The target is a bacterial DUF1653 domain-containing protein.

Target sequence: MQLGIYRHYKGREYLVIGIAKYEENLEDMVIYQALYDDYTLWARKREVFEEQVDIPEAGYSGPRFQFVRPFTPEDLVAHPQALWTAR

Starting antibody Fv (heavy chain H:, light chain L:, each numbered sequentially): VH: EVQLVESGGGLVKPGGSLRLSCAASGFTDGSGVMHWVRQAPGKGLEWVSSIGSSGSYTYYADSVKGRFTISRDNSGNSLFLQMNSLRVEDTAVYYCARTSVYEDDGEPALLLDNWGQGTLVTVSS VL: QSVLTQTPSASGTPGQRVTISCSGSRSNKGISIGYWFQQFPGAAPQLLIYRSDSRASGVPARFSGSKSDTSASLAISGLRSEDEAHYYCAARDSRLNKWVFGGGTKVTVL

Predicted complex (target, then binder):
Amino acid sequence: MQLGIYRHYKGREYLVIGIAKYEENLEDMVIYQALYDDYTLWARKREVFEEQVDIPEAGYSGPRFQFVRPFTPEDLVAHPQALWTAR
Amino acid sequence: EVQLVESGGGLVKPGGSLRLSCAASGFTDGSGVMHWVRQAPGKGLEWVSSIGSSGSYTYYADSVKGRFTISRDNSGNSLFLQMNSLRVEDTAVYYCARTSVYEDDGEPALLLDNWGQGTLVTVSS
Amino acid sequence: QSVLTQTPSASGTPGQRVTISCSGSRSNKGISIGYWFQQFPGAAPQLLIYRSDSRASGVPARFSGSKSDTSASLAISGLRSEDEAHYYCAARDSRLNKWVFGGGTKVTVL
């Protein structure tokens, strides 16, 4: 799974920060942040985040969240609230 | 269907105390962040306090910090606001409200979409 | 604290489009105006808009939200007499886990 900017098929973007282990059962949790509104940080089971969908009324078939590109320092100008750290 | 019903409002003198209650029903686990939001007569909405789903983490507006205490009883699906050292400027309708998570085609959002009808607190000499 | 500023009133005749604006400081992290509420006299607020432009369940399509850098707008197209109410913008501060409301706009239908 690549880290960086993902786009929902409706156009809103999210920053995937990493994958965490849920300590209780070792399930992989995708840690991702909305790049809009209040920049809420979310966690979701990896298999659910990576789901493929078929939305006939929107003419879309593919991943629910499509990888766009890695997050860059330039993106912090547009998203100063993003939880991203340069290496 | 989520329902929130406030009670405990009334008339009180400055320096007095009241305890507001909010009975919640229609959701499966008593989860969610609960809030008190107030509205003085003829004025806008003002956030007062919030409490996390477990009841362990509480937050207060500066105007009420030290005087008001929010609490919840998840076994009884109830939210409370203990209001001490009341002032005239605390006069307002007090709403109980709940933040929920909504998923629209797999996109999560925090909604402040559950509100009670409010209970009136009047602080006057 | 962070203040969301709304014009106090707006008016229109039935069928017209009314636009309400809301502005706040961009410098506060976790503050973004993404919510609108409708409140009728004597009633609790009801959520209209979240995510800046998404309608809550049951909200008619004539209500639409939009956002720019420092401001948000609510538009009511095809204005109806039942739209006469107060409208509040709101933002959530994710760092402090609190909500901030605008001062409200009274919409009058002439």
């Amino acid at each position: 799974m690549q880290l960086g900017i993902y786009r929902h098929y409706k156009g809103r973007e999210y920053l995937v920060i990493g994958i965490a282990k849920y300590e209780e059962n070792l399930e992989d949790m995708v840690i991702y942040q909305a790049l809009y509104d209040d920049y809420t940080l979310w966690a979701r089971k990896r298999e659910v985040f990576e789901e493929q969908v078929d939305i006939p009324e929107a003419g879309y078939s593919g991943p629910r969240f499509q990888f766009v590109r890695p997050f860059t320092p330039e993106d912090l100008v547009a998203h100063p609230q993003a939880l991203w750290t340069a290496r | 269907e989520v329902q929130l019903v406030e009670s405990g409002g009334g008339l009180v003198k400055p320096g007095g105390s009241l305890r507001l209650s909010c009975a919640a029903s229609g959701f499966t686990d008593g989860s969610g962040v609960m809030h008190w939001v107030r509205q003085a007569p003829g004025k806008g909405l003002e956030w007062v306090s919030s409490i996390g789903s477990s009841g362990s983490y509480t937050y207060y507006a500066d105007s009420v910090k030290g005087r008001f205490t929010i609490s919840r009883d998840n076994s009884g699906n109830s939210l409370f606001l203990q209001m001490n050292s009341l002032r005239v400027e605390d006069t307002a309708v007090y709403y109980c409200a709940r933040t929920s998570v909504y998923e629209d085609d797999g996109e999560p959002a925090l909604l402040l979409d559950n509100w009670g009808q409010g209970t009136l607190v009047t602080v006057s000499s | 604290q962070s203040v969301l500023t709304q014009t106090p009133s707006a008016s229109g005749t039935p069928g017209q489009r009314v636009t309400i604006s809301c502005s706040g400081s961009r410098s506060n992290k976790g503050i973004s105006i993404g919510y609108w509420f409708q409140q009728f006299p004597g009633a609790a607020p009801q959520l209209l808009i979240y995510r800046s432009d998404s309608r809550a369940s049951g909200v008619p399509a004539r209500f639409s939200g939009s956002k720019s850098d420092t401001s948000a707008s609510l538009a009511i197209s095809g204005l109806r007499s039942e739209d006469e109410a107060h409208y509040y913008c709101a933002a959530r501060d994710s760092r402090l886990n609190k909500w901030v409301f605008g001062g409200g706009t009274k919409v009058t239908v002439l």

Because the structures and outcomes here are computed rather than measured, read every effect on binding as a prediction.

## Trial 1: Two arginines and a glycine

Problem: The backbone of H:G106 hydrogen-bonds to target R44, while H:A109 grazes target W42 and L:S54 grazes target R12. What follows from H:G106R, H:A109G and L:S54R together?

Solution: Predicted binding weakens greatly, and the starting Fv remains the working design. No reliable pose emerges. The CDR-H3 loop may need glycine's small size at H:106, but the three effects cannot be separated.

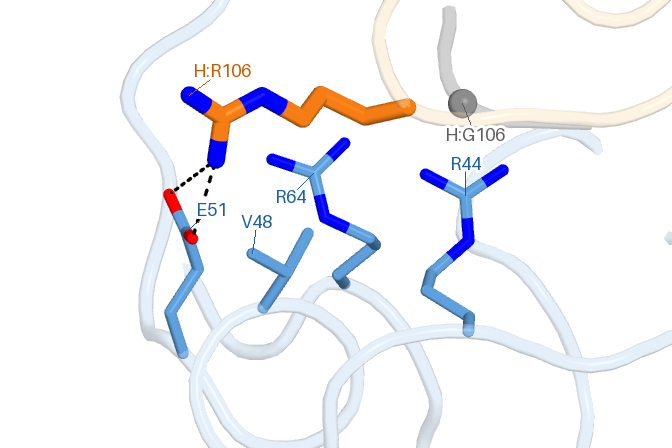
H:G106R is shown near target R44 and R64, with the old side chain gray, the new one orange and target residues blue. Dashes in these pictures mark polar contacts in a single prediction; the discussion ignores those that don't recur across predictions.

## Trial 2: An amide in CDR-L3

Problem: L:S94 rests against target D38 and hydrogen-bonds to its backbone. Does L:S94N make a difference?

Solution: By the score it makes essentially none, so serine stays. Asparagine only brushes target D38, Y39 and T40, suggesting that serine's hydrogen bond contributes little.

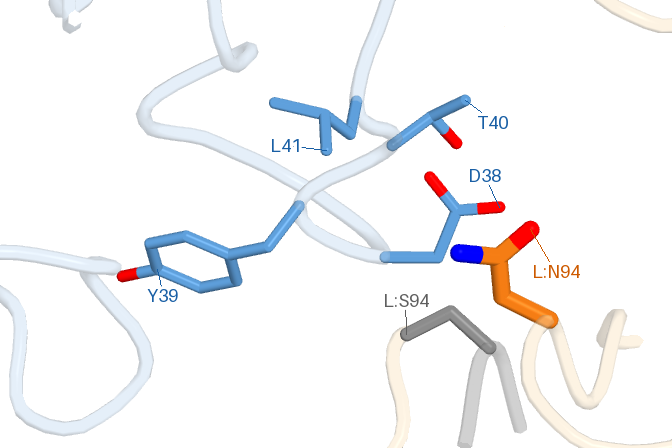
L:S94N is shown beside target D38, Y39 and T40.

## Trial 3: Both third loops

Problem: H:D104 forms a salt bridge with target K10, H:P108 lies against target Y32 and W42, and L:R92 pairs with target D38 while hydrogen-bonding to T40. How do H:D104W, H:P108V and L:R92K fare?

Solution: The variant is far inferior by the score and is dropped. Its placement is too uncertain to interpret, though losing an acid or proline's rigidity could plausibly contribute.

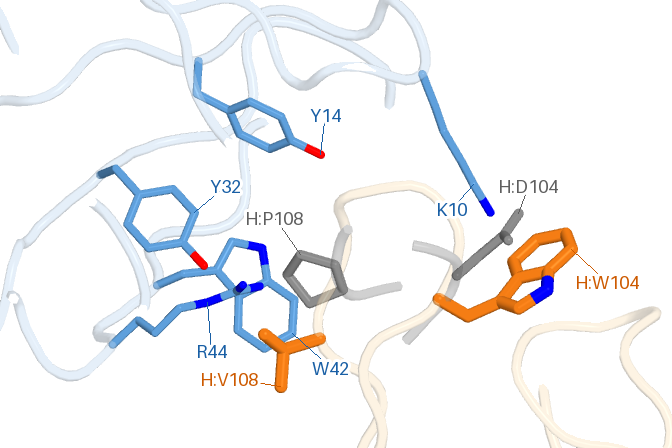
H:P108V and H:D104W appear with target K10, Y32 and W42.

## Trial 4: Tyrosine and lysine

Problem: H:L110 leans on target W42, and L:R92 engages target D38 and T40. What if H:L110Y accompanies L:R92K?

Solution: The pair is predicted to weaken binding sharply and is discarded. Neither new residue holds a lasting contact; H:P108 also leaves target Y32, and L:S52 loses its hydrogen bond to target D37. Tyrosine may fit poorly in leucine's space, although its effect is not isolated.

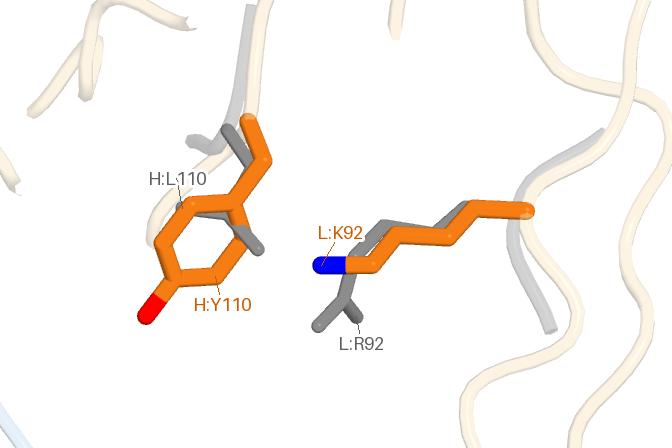
H:L110Y and L:R92K are shown with the old binder laid onto the new pose.

## Trial 5: Larger residues in CDR-H3

Problem: H:D105 nestles against target Y9 and K10, making a hydrogen bond and a salt bridge respectively, while its backbone hydrogen-bonds to target H8 and R64. H:A109 skims target W42. What do H:D105Y and H:A109L do?

Solution: Modelled binding is much weaker, so neither is kept. There is no dependable pose to inspect, but removing such a well-connected aspartate is a likely cost.

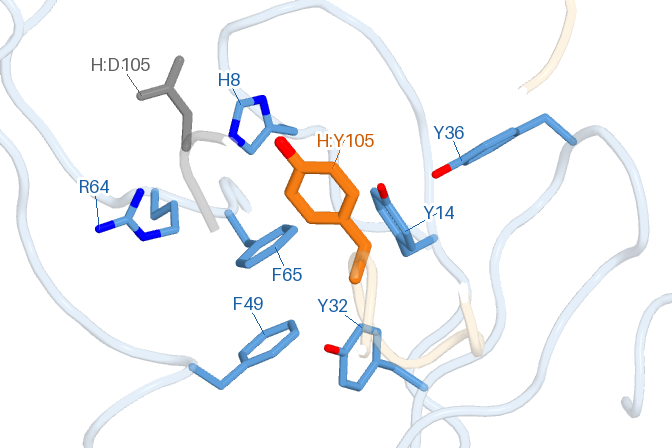
H:D105Y appears with target H8, Y14 and R64, the variant laid onto the earlier design's pose.

## Trial 6: Replacing proline and arginine

Problem: H:P108 contacts target Y32 and W42. L:R51 lies against target Y36 and R12, close to the latter's like charge. Do H:P108L and L:R51Y help or hurt?

Solution: They are far inferior by the score and are set aside. The complex cannot be modelled with confidence. Both proline replacements fare badly, consistent with a role in shaping the loop, but each comes with other mutations.

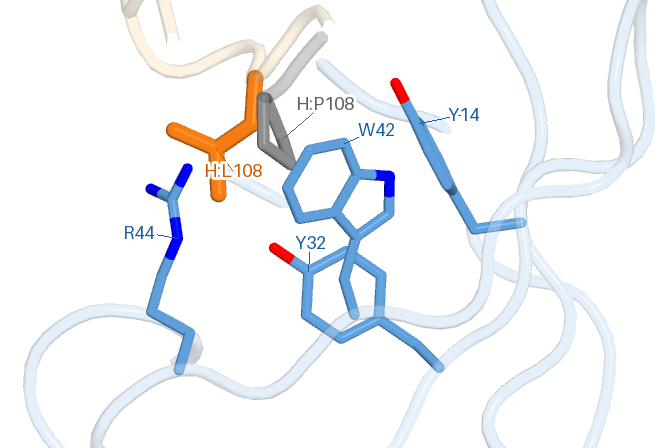
H:P108L is shown among target Y14, Y32, W42 and R44.

## Trial 7: A charge in CDR-L1

Problem: L:Y35 makes only glancing contact with target D38. What would you expect from L:Y35R?

Solution: This mutation is predicted to strengthen binding and enters the working design. Arginine forms a salt bridge with target D37. Matching this acidic loop with a positive charge apparently outweighs three losses: H:P108 against target Y32, L:S94 against target D38, and the hydrogen bond from L:S52 to target D37.

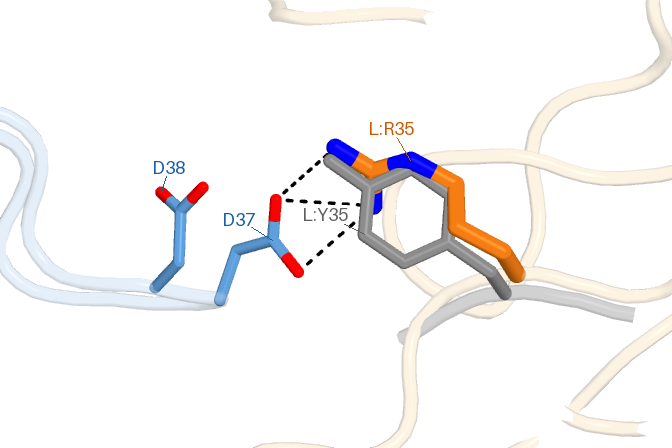
L:Y35R is shown beside target D37 and D38.

## Trial 8: Smaller residues in CDR-L3

Problem: L:R92 presses on target D38, forming a salt bridge, and hydrogen-bonds to target T40. L:S94 now just brushes target D38 and Q81. What comes of L:R92S with L:S94G?

Solution: Predicted binding is about level, and the working design stands. L:S92 hydrogen-bonds to target D38, L:G94 has no stable contact, and L:G30 loses its backbone bond to target Q81. L:R35 gains a salt bridge with target D38, which may compensate.

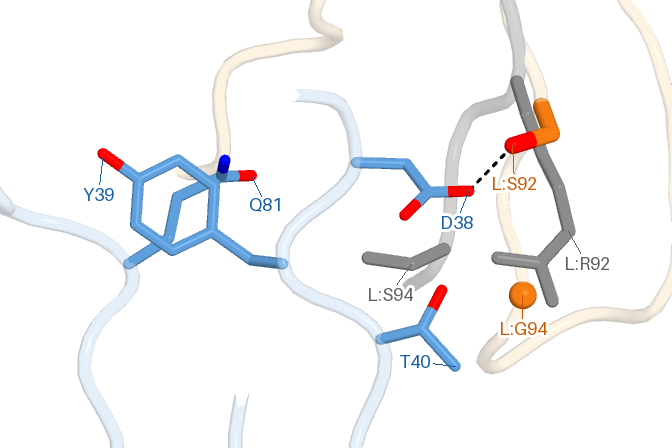
L:R92S and L:S94G appear with target D38, T40 and Q81.

## Trial 9: Three small positions

Problem: H:A109 grazes target W42, L:G34 grazes target D37, and the L:G30 backbone hydrogen-bonds to target Q81. How does the interface respond to H:A109Y, L:G30Y and L:G34S?

Solution: The result is superior by the score, and all three carry forward. H:Y109 lies against target Y36 and D37, hydrogen-bonding to the latter. L:Y30 meets target Q81, L:S34 meets target D37, and L:K29 reaches target P80.

The salt bridges rearrange too: L:R35 moves from target D37 to D38, replacing that of L:R92, and framework L:K67 takes up target D37. H:E107 stops packing against target R12. Broader surface contact probably explains the gain, though no single mutation can claim it.

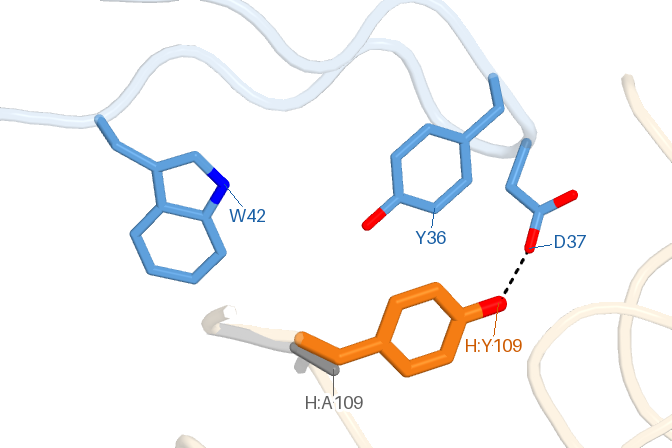
H:A109Y is shown with target Y36, D37 and W42.

## Trial 10: Redistributing bulk

Problem: H:G106 bonds through its backbone to target R44, and H:L110 sits against target W42. Where do H:G106Y and H:L110A lead?

Solution: Predicted binding falls steeply, and both are rejected. With no trustworthy pose, crowding at H:106 and lost hydrophobic contact at H:110 remain only possibilities.

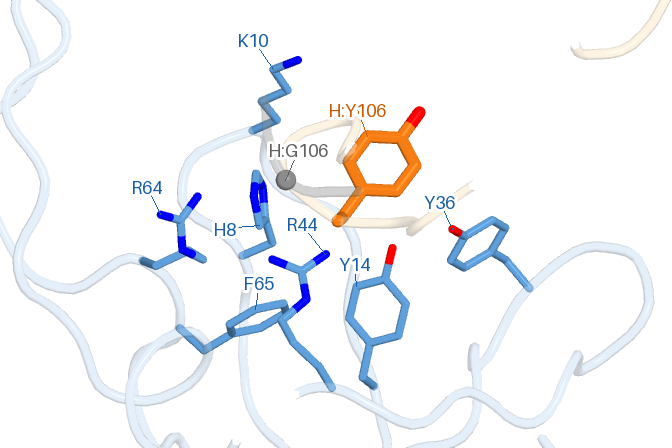
H:G106Y is shown near target H8, R44 and R64.

## Trial 11: Two polar substitutions

Problem: H:Y109 engages target Y36 and D37, while H:L110 covers part of target W42. What is the effect of H:Y109N with H:L110S?

Solution: Far inferior by the score, the pair is not retained. Both new residues merely skim target W42, and L:K67 loses its salt bridge to target D37, although H:E107 regains packing against target R12. Small polar groups probably offer these aromatic rings too little surface.

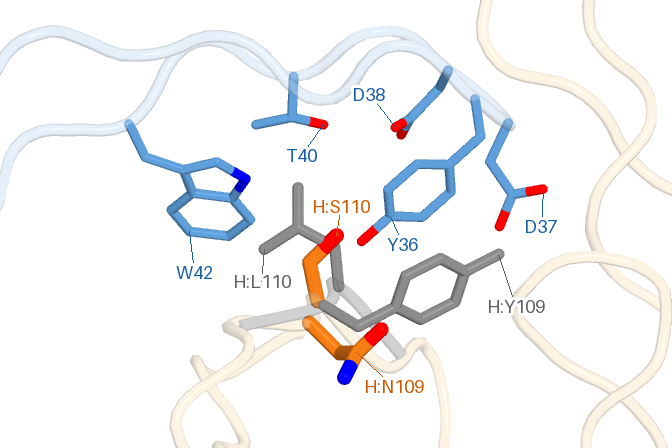
H:Y109N and H:L110S appear with target Y36, D37 and W42.

## Trial 12: Aspartate to tyrosine alone

Problem: H:D105 still contacts target H8, Y9, K10 and R64. What does H:D105Y do by itself?

Solution: It is predicted to weaken binding greatly, so aspartate stays. Tyrosine keeps the backbone bonds and lies against target Y9, K10 and I55, but loses the Y9 hydrogen bond and K10 salt bridge. Elsewhere, H:E107 trades its salt bridge with target R12 for packing, L:K29 leaves target P80, and L:R92 pairs again with target D38. Packing seems a poor substitute for the carboxylate's polar contacts.

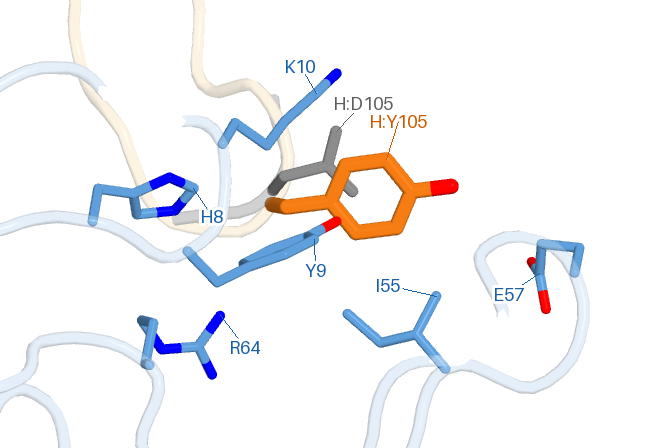
H:D105Y is shown with target Y9, K10 and I55.

## Trial 13: Valine and glutamate

Problem: H:L111 has no persistent target contact, and L:S94 hydrogen-bonds to the backbone of target D38. How do H:L111V and L:S94E turn out?

Solution: Together they are predicted to strengthen binding, and both join the working design. L:E94 lies against target D38 and T40 and hydrogen-bonds to T40, while L:R51 gains a hydrogen bond to target Y36. These contacts may outweigh placing two acids close together. H:V111 makes no lasting contact but could act through loop shape, so the credit is unresolved.

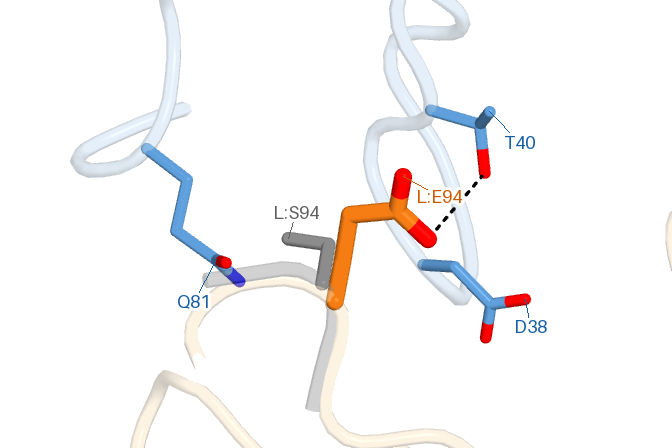
L:S94E is shown near target D38, T40 and Q81.

## Trial 14: A charge reversal

Problem: H:D105 pairs with target K10 and hydrogen-bonds to target H8, Y9 and R64. What happens with H:D105R?

Solution: The variant is far inferior by the score and is dropped. The pose changes, with arginine against target W42 and its backbone bonded to target R44. As with tyrosine, the missing carboxylate is the likely cause, perhaps compounded by repulsion from target K10.

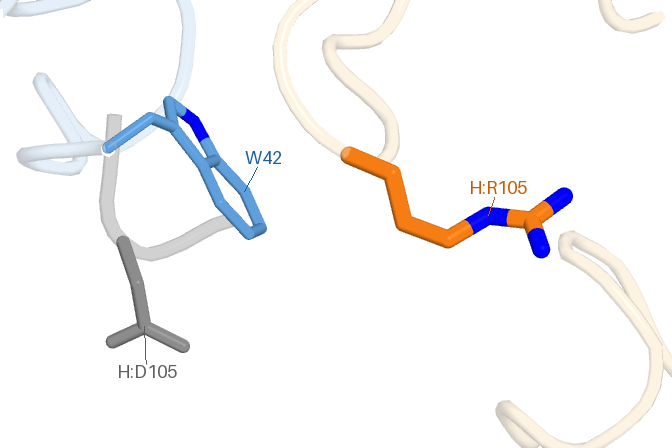
H:D105R appears beside target W42, with the old binder laid onto the new pose.

## Trial 15: Arginine to lysine alone

Problem: L:R92 now simply rests against target D38. Does L:R92K matter?

Solution: Predicted binding is essentially unchanged, and arginine stays. Lysine makes the same contact. This hints that its companion mutations drive the losses in trials 3 and 4, although L:R92 still has a salt bridge to lose there.

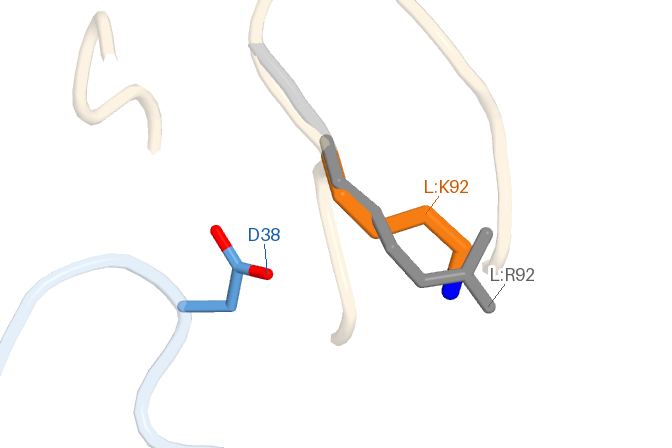
L:R92K is shown beside target D38.

## What the target wants

The best design comes from trial 13 and is far superior to the start by the score, with a confidently predicted interface. It carries H:A109Y, H:L111V, L:G30Y, L:G34S, L:Y35R and L:S94E.

Final sequence: VH: EVQLVESGGGLVKPGGSLRLSCAASGFTDGSGVMHWVRQAPGKGLEWVSSIGSSGSYTYYADSVKGRFTISRDNSGNSLFLQMNSLRVEDTAVYYCARTSVYEDDGEPYLVLDNWGQGTLVTVSS VL: QSVLTQTPSASGTPGQRVTISCSGSRSNKYISISRWFQQFPGAAPQLLIYRSDSRASGVPARFSGSKSDTSASLAISGLRSEDEAHYYCAARDERLNKWVFGGGTKVTVL

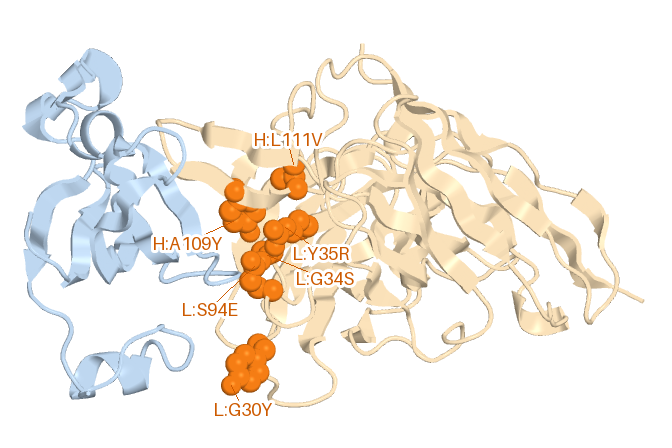
The whole final complex shows the target in pale blue and the binder in pale orange, with side chains that differ from the start as orange spheres.

The predictions favor an acidic CDR-H3 facing the target's basic residues. Aspartate at H:105, paired with target K10, has the clearest support, while H:E103 and H:E107 pair with target R44 and R12. Hydrophobic H:V101, H:P108 and H:L110 cover target W42, and tyrosine at H:109 reaches target Y36 and D37.

Opposite the target's acidic D37 and D38, they favor positive charge from L:R35 and L:K67. Around these, L:Y30, L:S34 and L:E94 add contacts, though each is tested only in combination, and L:92 appears tolerant once L:R35 is present.

The predictions argue against tyrosine or arginine at H:105. Less certainly, because the mutations come in groups, they also argue against enlarging H:G106, replacing H:P108, or exchanging H:L110 for a small or aromatic residue.